User: The target is an HTH hxlR-type domain-containing protein.

Target sequence: MTSLSTCAAGRPHDVYDAQCPCRGILDLLADKWSALILGALEGGPMRFGELKRKLEGISPKVLTSCLRRLEDRDLVAREIFAEVPARVEYSLTALGADAAKPLQSLRDWVESNIQRFPDL

Starting nanobody, numbered sequentially: QVQLQESGGGLVQAGGSLRLSCAASGSTVRFYLMGWYRQAPGKQRELVAHSNKNGRTKYADSVKGRFTISRDNAKNTVYLQMNSLKPEDTAVYYCNAYEDLGADYVKAYWGQGTQVTVSS

Predicted starting complex, target first:
Amino acid sequence: MTSLSTCAAGRPHDVYDAQCPCRGILDLLADKWSALILGALEGGPMRFGELKRKLEGISPKVLTSCLRRLEDRDLVAREIFAEVPARVEYSLTALGADAAKPLQSLRDWVESNIQRFPDL
Amino acid sequence: QVQLQESGGGLVQAGGSLRLSCAASGSTVRFYLMGWYRQAPGKQRELVAHSNKNGRTKYADSVKGRFTISRDNAKNTVYLQMNSLKPEDTAVYYCNAYEDLGADYVKAYWGQGTQVTVSS
């Protein structure tokens, strides 16, 4: 079903409106590290160290911050296993897997077209 | 100095119900995850249900549809409503909570356990 959604002020959802809640979601998904985290998790659950190694250049502090923001929006889930020491894994939620699809298209385009960018 | 205190265990006939409670005291710790594990004689401890601070829940397949976890964040308390109990549910039930320490680190808290016995 296609419906016209509205912002808190009764206007249609519009990412070009700085006061629209959808702008905040776009900002989160457009963040480099957030987008890369969602992509990395498409292959299944990962531990913090695995994510850090895959996302070359990210600091532990930044990775933690990004994961918490994604978790707060229910795009990523944190699972804790009762081991000694406890094992923590991160995975995509159903919503996160949905959001990762358009981001995959962006990555695919860049990887397929990188030769078209000079001075690399 | 955080303490988890369970209550509500006991003996019940098959098909019956019990409600477990677990209250956390001793600090203003805001737990990321609270939940219940159980351990039957001769078996390993297994997850029964957990609920994170955002209301996302997870249940063991063996209890889905019969058990319901809930939290009262104001009282820092987690509950487990157990309906349609079976003899296979007989175990010591442990309250468990995790405090987020940043990065990949969590601090685990465990209650002393409460016995649940389901007679046939």

Expert: All structures and binding changes here are computed predictions, with no measurement to confirm them.

User: The first trial puts isoleucine in place of the nanobody's Val29 in CDR1 and serine in place of Ala108 in CDR3. Neither old residue steadily touches the target. What happens?

Expert: Predicted binding is much weaker, and no reliable pose emerges. Contacts don't explain this, though either change might disturb a loop's shape.

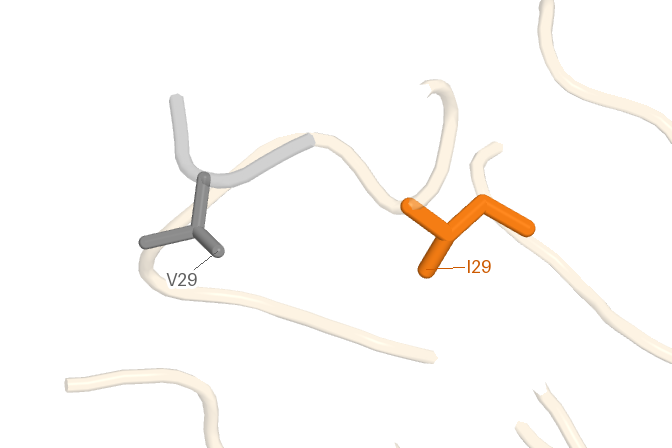
Isoleucine in place of Val29, overlaid on the earlier pose with no target residue nearby; close-ups show old side chains gray, new ones orange and target residues blue. Dashes in these pictures mark polar contacts in a single prediction; the text follows the consensus of the predictions, so the two can differ.

User: What about glutamine in place of Leu33, a CDR1 residue resting against the target's Ile80?

Expert: This variant is predicted to bind more weakly, and its position is uncertain. In this setting, a polar amide may be a poorer partner for Ile80 than leucine.

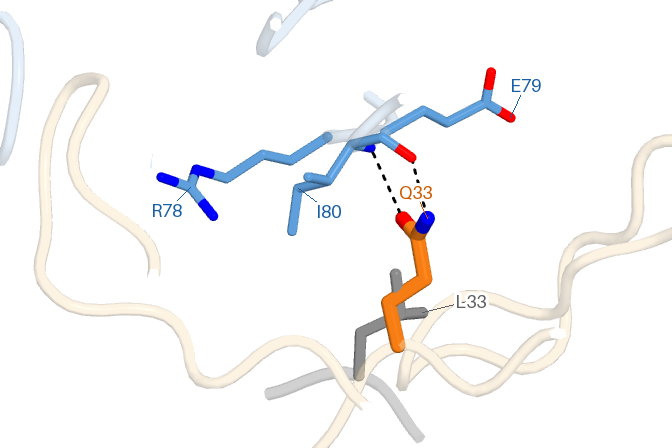
Glutamine in place of Leu33, with target Arg78, Glu79 and Ile80.

User: Next come serine in place of Asn54 in CDR2 and serine in place of Tyr98 in CDR3. Asn54 grazes the target's Glu71 and Asp72, while Tyr98 lies against its Ile80.

Expert: Predicted binding is far weaker, with no dependable pose. Losing the ring that covers Ile80 is a plausible cause, but the two changes can't be separated.

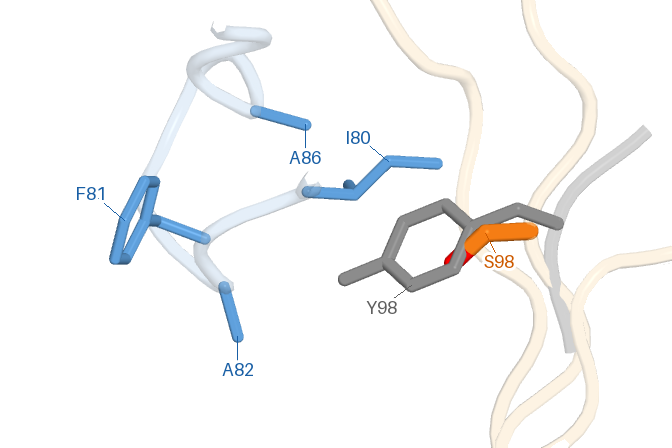
Serine in place of Tyr98, overlaid on the earlier pose, with target Ile80, Phe81, Ala82 and Ala86.

User: Suppose we put tyrosine in place of Leu33, beside target Ile80, and glycine in place of Asp100, which forms salt bridges from CDR3 to target Arg68 and Arg78?

Expert: The nanobody is predicted to bind much more weakly and can't be placed reliably. Glycine removes the charge that paired with both arginines, and tyrosine may crowd the interface. Either could be responsible.

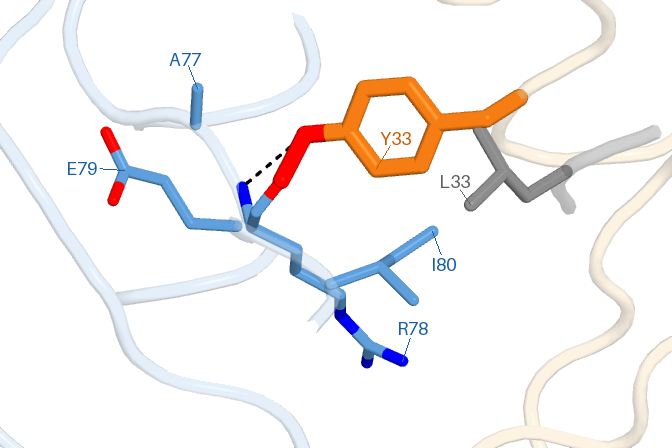
Tyrosine in place of Leu33, with target Ala77, Arg78, Glu79 and Ile80.

User: How about phenylalanine in place of Tyr32? This CDR1 tyrosine hydrogen-bonds to the target's Glu71 and leans on Glu71, Arg78 and Ile80.

Expert: Predicted binding is much weaker, again without a trustworthy pose. Only the hydroxyl is removed, so a ring here probably needs that polar group to sit well beside Glu71.

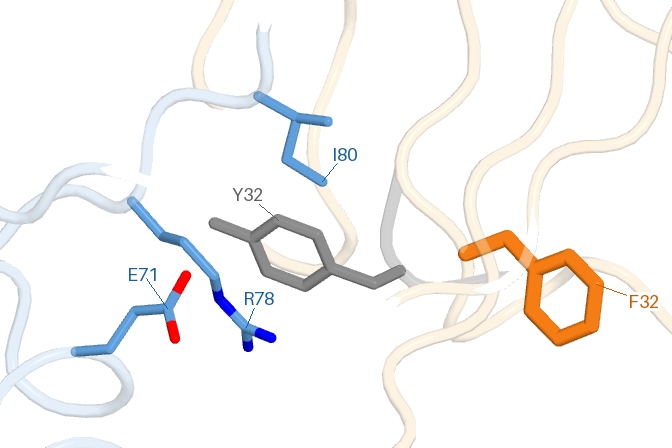
Phenylalanine in place of Tyr32, overlaid on the earlier pose, with target Glu71, Arg78 and Ile80.

User: Now take proline in place of Leu33, against target Ile80, and aspartate in place of Gly102, which brushes target Thr64 and Arg68 from CDR3.

Expert: The pair is predicted to bind far more weakly, leaving the pose unresolved. Proline removes a backbone hydrogen-bond donor and aspartate restricts a flexible position, so either loop might be distorted.

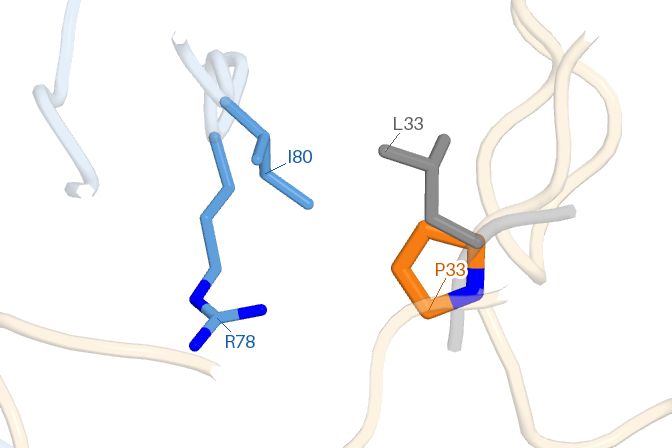
Proline in place of Leu33, with target Arg78 and Ile80.

User: And proline in place of Ala103? That CDR3 alanine touches target Phe48, and its backbone hydrogen-bonds to target Thr64.

Expert: Predicted binding is stronger, and this becomes the working design. Pro103 nestles against Phe48 and Thr64, while its backbone now bonds to target Arg78 and Tyr90. The nanobody's Gly102 gains a backbone bond to Arg78, and its Asp104 a salt bridge to target Arg47. The ring may hold the loop in a favorable shape.

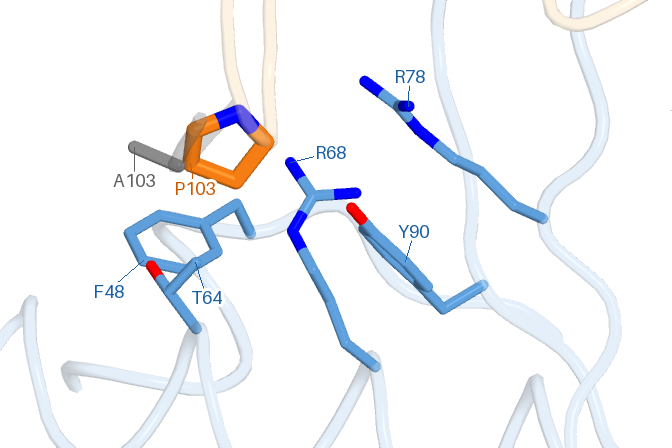
Proline in place of Ala103, with target Phe48, Thr64, Arg68, Arg78 and Tyr90.

User: On that design, we try valine in place of Tyr32 and glutamine in place of Leu33. Both old residues touch target Ile80, and Tyr32 also hydrogen-bonds to target Glu71 and the Arg78 backbone.

Expert: This is predicted to bind more tightly, so both changes join Pro103 in the working design. Val32 sits against Arg78 and Ile80. Gln33 touches Ile80 and hydrogen-bonds to its backbone, and the nanobody's His50 gains a hydrogen bond to target Glu79. These come despite losing Tyr32's bonds, Pro103's bond to Arg78 and Asp104's salt bridge, and bringing the nanobody's Lys53 near the like-charged Arg78.

Glutamine alone was unfavorable earlier, so context matters. Perhaps the smaller valine lets it reach the target strand, though Pro103 is now present too.

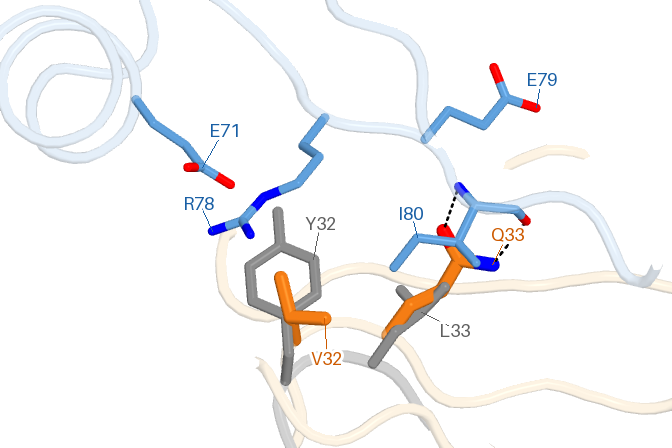
Valine in place of Tyr32 and glutamine in place of Leu33, with target Glu71, Arg78, Glu79 and Ile80.

User: What about leucine in place of Asp104 and tryptophan in place of Tyr105, both in CDR3? Asp104 rests on target Phe48, and Tyr105 just reaches target Val88.

Expert: Predicted binding is much weaker. Leu104 still meets Phe48, Trp105 makes no lasting contact, and Val32 leaves Ile80. Two more hydrophobic residues may shift the loop, but the contacts don't single out either.

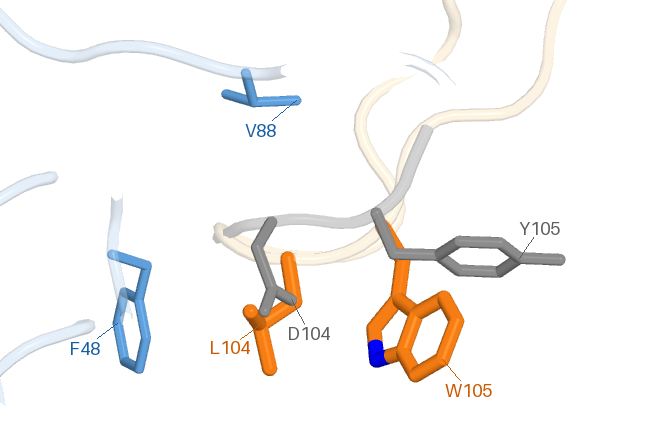
Leucine in place of Asp104 and tryptophan in place of Tyr105, with target Phe48 and Val88.

User: Next is phenylalanine in place of Pro103, which touches target Phe48 and Thr64 and bonds through its backbone to target Tyr90.

Expert: Predicted binding is about the same, so proline stays. Phe103 reaches the target's Phe48, Pro60 and Lys61, with backbone bonds to Thr64 and Arg68. This site seems roomy enough for a large ring without rewarding it.

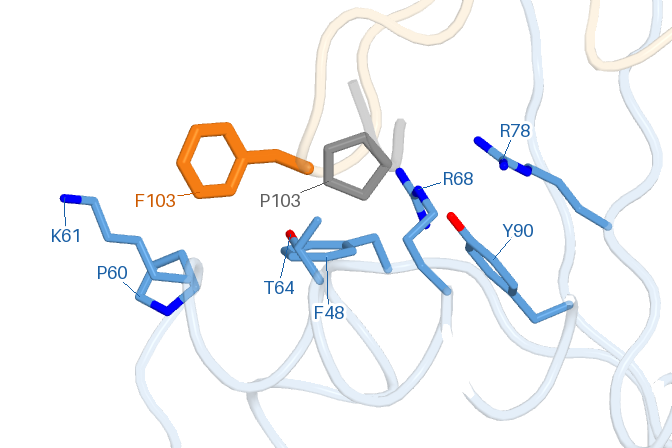
Phenylalanine in place of Pro103, with target residues including Phe48, Pro60, Lys61 and Thr64.

User: Consider tyrosine in place of Lys58 and leucine in place of Asp104. Lys58, in CDR2, forms a salt bridge with target Glu79, and Asp104 touches target Phe48.

Expert: The variant is predicted to bind much more weakly. Leu104 keeps Phe48, but Tyr58 hardly reaches Glu79. His50 loses its bond to Glu79, and the nanobody's Arg56 its salt bridge to target Asp74. Lost charge pairing could explain this, although Leu104 also appeared in the other much weaker pair.

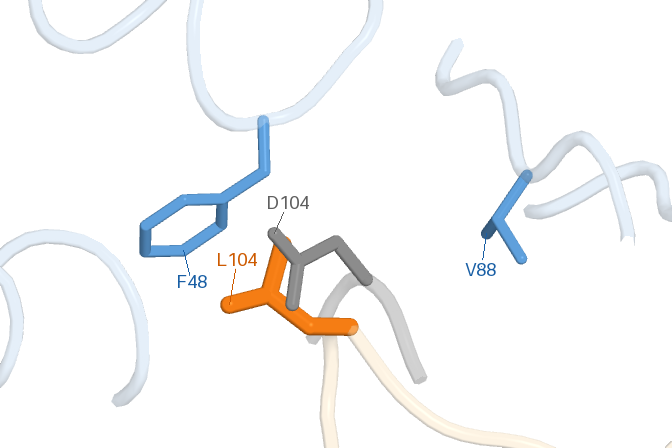
Leucine in place of Asp104, with target Phe48 and Val88.

User: What does isoleucine in place of Tyr105 do alone, given the tyrosine's faint contact with target Val88?

Expert: Predicted binding is essentially unchanged, and the change isn't kept. Ile105 has no steady partner, which suggests the tyrosine ring contributes little.

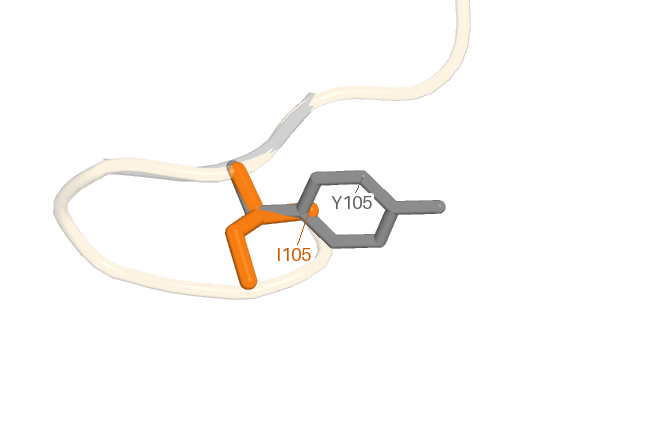
Isoleucine in place of Tyr105, with no target residue close enough to draw.

User: Now serine in place of Thr28 and leucine in place of Gln33, both in CDR1. Thr28 has no regular contact, while Gln33 touches target Ile80 and bonds to its backbone.

Expert: Predicted binding is far weaker. Leu33 touches Ile80 but its side chain can't hydrogen-bond. Val32 loses Ile80, and His50 loses Glu79. Ser28 stays clear of the target, making position 33 the likelier cause, though it isn't isolated.

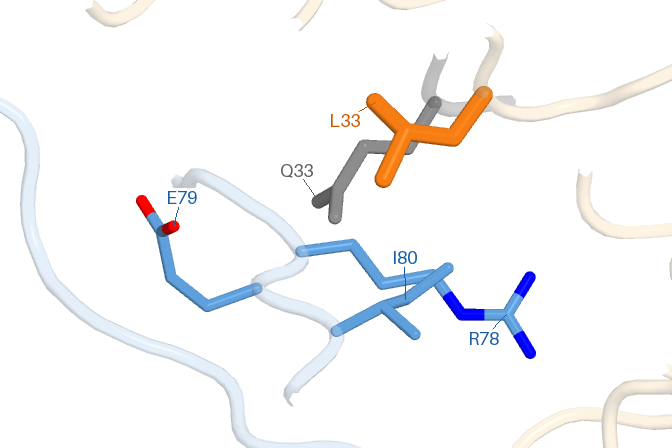
Leucine in place of Gln33, with target Arg78, Glu79 and Ile80.

User: What if we return to alanine in place of Pro103, the residue lying against target Phe48 and Thr64?

Expert: There is no real difference in predicted binding, and proline remains. Ala103 touches Phe48 and makes backbone bonds to target Thr64 and Tyr90, so proline's earlier advantage apparently depends on the surrounding sequence. Val32 loses Ile80 here too, so that loss alone is unlikely to explain the weaker variants.

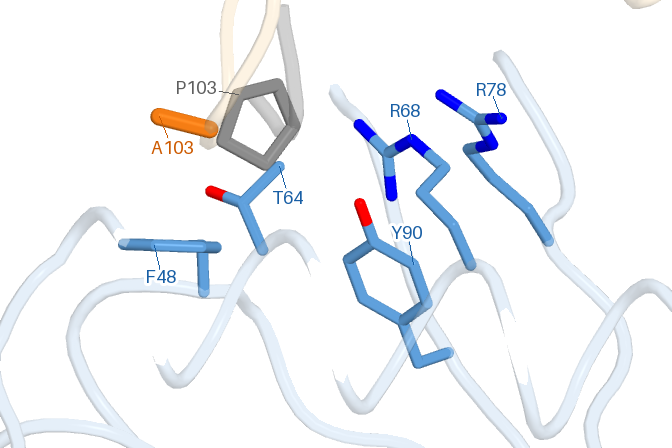
Alanine in place of Pro103, with target Phe48, Thr64, Arg68, Arg78 and Tyr90.

User: And leucine in place of Gln33 with glycine in place of Pro103? The glutamine bonds to the target's Ile80 backbone, and the proline covers its Phe48 and Thr64.

Expert: Together they are predicted to bind more weakly. Gly103 makes backbone bonds to Thr64 and Tyr90 but no longer covers Phe48, while Asp104 regains Arg47. With Leu33, the Ile80 backbone bond and His50's hold on Glu79 vanish again. That repetition suggests glutamine matters, although glycine may share the blame.

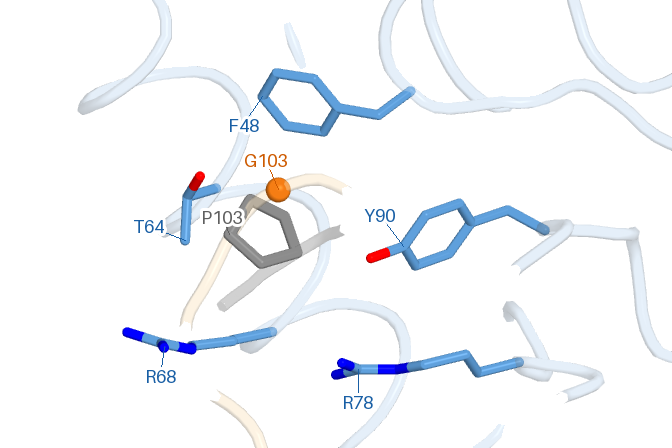
Glycine in place of Pro103, with target Phe48, Thr64, Arg68, Arg78 and Tyr90.

User: How does lysine in place of Gly102 fare? The glycine only skims target Arg68 and Arg78.

Expert: Predicted binding is weaker. Lys102 also makes only marginal contact with them. A positive charge near two arginines is probably unwelcome, and the loop may need glycine's flexibility.

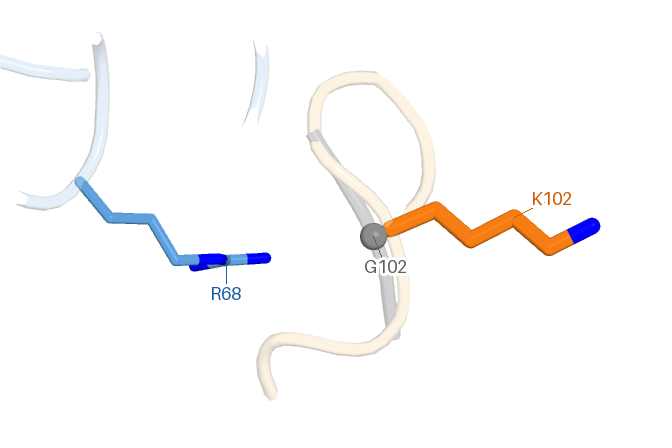
Lysine in place of Gly102, with target Arg68.

User: In CDR2, we try threonine in place of Asn54 and tyrosine in place of Arg56. Asn54 now bonds to the target's Glu71 backbone, while Arg56 pairs with target Asp74 and touches Thr93.

Expert: Predicted binding stays about level, and neither change is carried forward. Thr54 only brushes Glu71, while Tyr56 lies across target Ala77, Glu79 and Thr93. The added packing may offset the lost hydrogen bond and salt bridge.

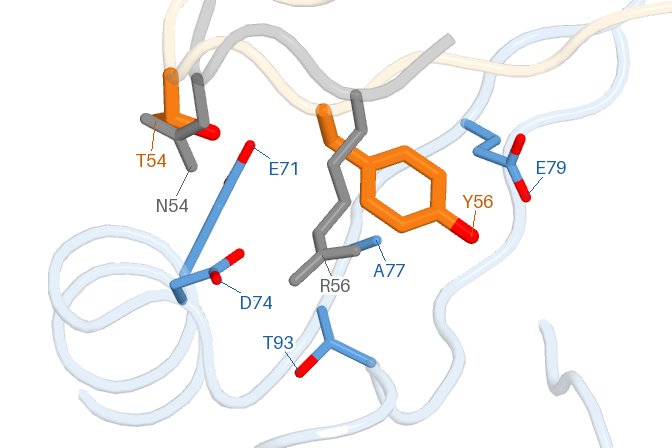
Tyrosine in place of Arg56 and threonine in place of Asn54, with target Glu71, Asp74, Ala77, Glu79 and Thr93.

User: What about arginine in place of Lys53, the CDR2 residue sitting near the like-charged target Arg78?

Expert: It makes little difference to predicted binding, so lysine stays. Arg53 has no consistent contact, suggesting that the nearby like charges cost little.

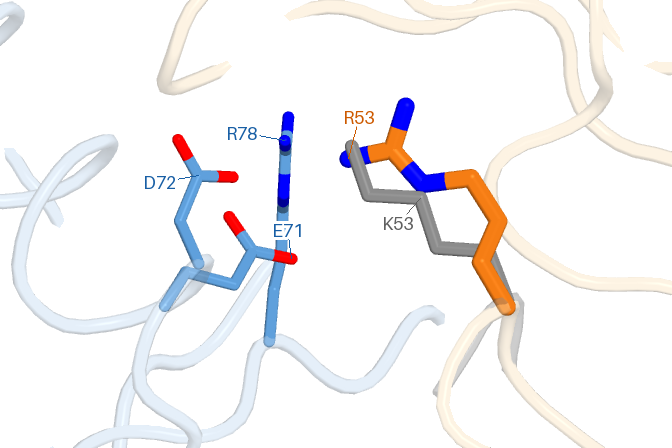
Arginine in place of Lys53, with target Glu71, Asp72 and Arg78.

User: Then take phenylalanine in place of Val106, which fits against target Ile80 and Val88 from CDR3.

Expert: This is predicted to bind much more weakly. Phe106 keeps both partners and adds target Arg78. The nanobody's Tyr37 and Tyr98 gain bonds to the target's Ala82 backbone, while Val32 loses Ile80. The added contacts don't account for the result, but the bulky ring may unsettle a snug fit.

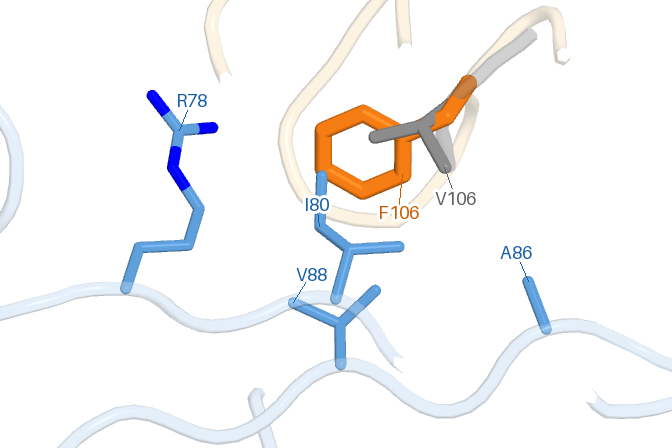
Phenylalanine in place of Val106, with target Arg78, Ile80, Ala86 and Val88.

User: Which design comes out best overall, and what does this target want?

Expert: The working design with Val32, Gln33 and Pro103 is predicted to bind much more tightly than the start, with moderate confidence in its interface.

Final sequence: QVQLQESGGGLVQAGGSLRLSCAASGSTVRFVQMGWYRQAPGKQRELVAHSNKNGRTKYADSVKGRFTISRDNAKNTVYLQMNSLKPEDTAVYYCNAYEDLGPDYVKAYWGQGTQVTVSS

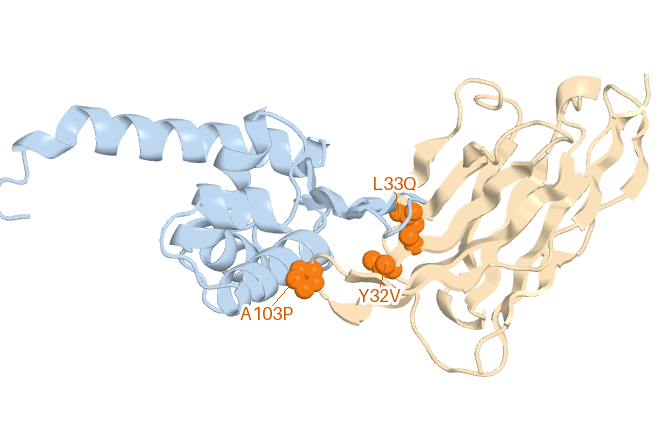
The final complex, with the target pale blue, the nanobody pale orange and changed side chains as orange spheres.

The predictions favor a binder built around the target strand from Arg78 to Ala82. The nanobody's Val32, Gln33, Tyr98 and Val106 surround Ile80, with glutamine bonding to the backbone when paired with valine at 32. Framework Tyr37 and Trp110 cover Ala82, though neither was varied.

Around that core, the favored design matches charges and polar groups: Asp100 faces target Arg68 and Arg78, while His50 and Lys58 face Glu79. Proline, alanine and phenylalanine all suit position 103, against target Phe48, and positions 53, 54, 56 and 105 tolerate some substitution.

The predictions argue against phenylalanine at 32 or 106 and lysine at 102. Less certainly, since these came in pairs, they discourage leucine at 104, reverting Gln33 to leucine, and giving up Tyr98, Asp100 or Lys58.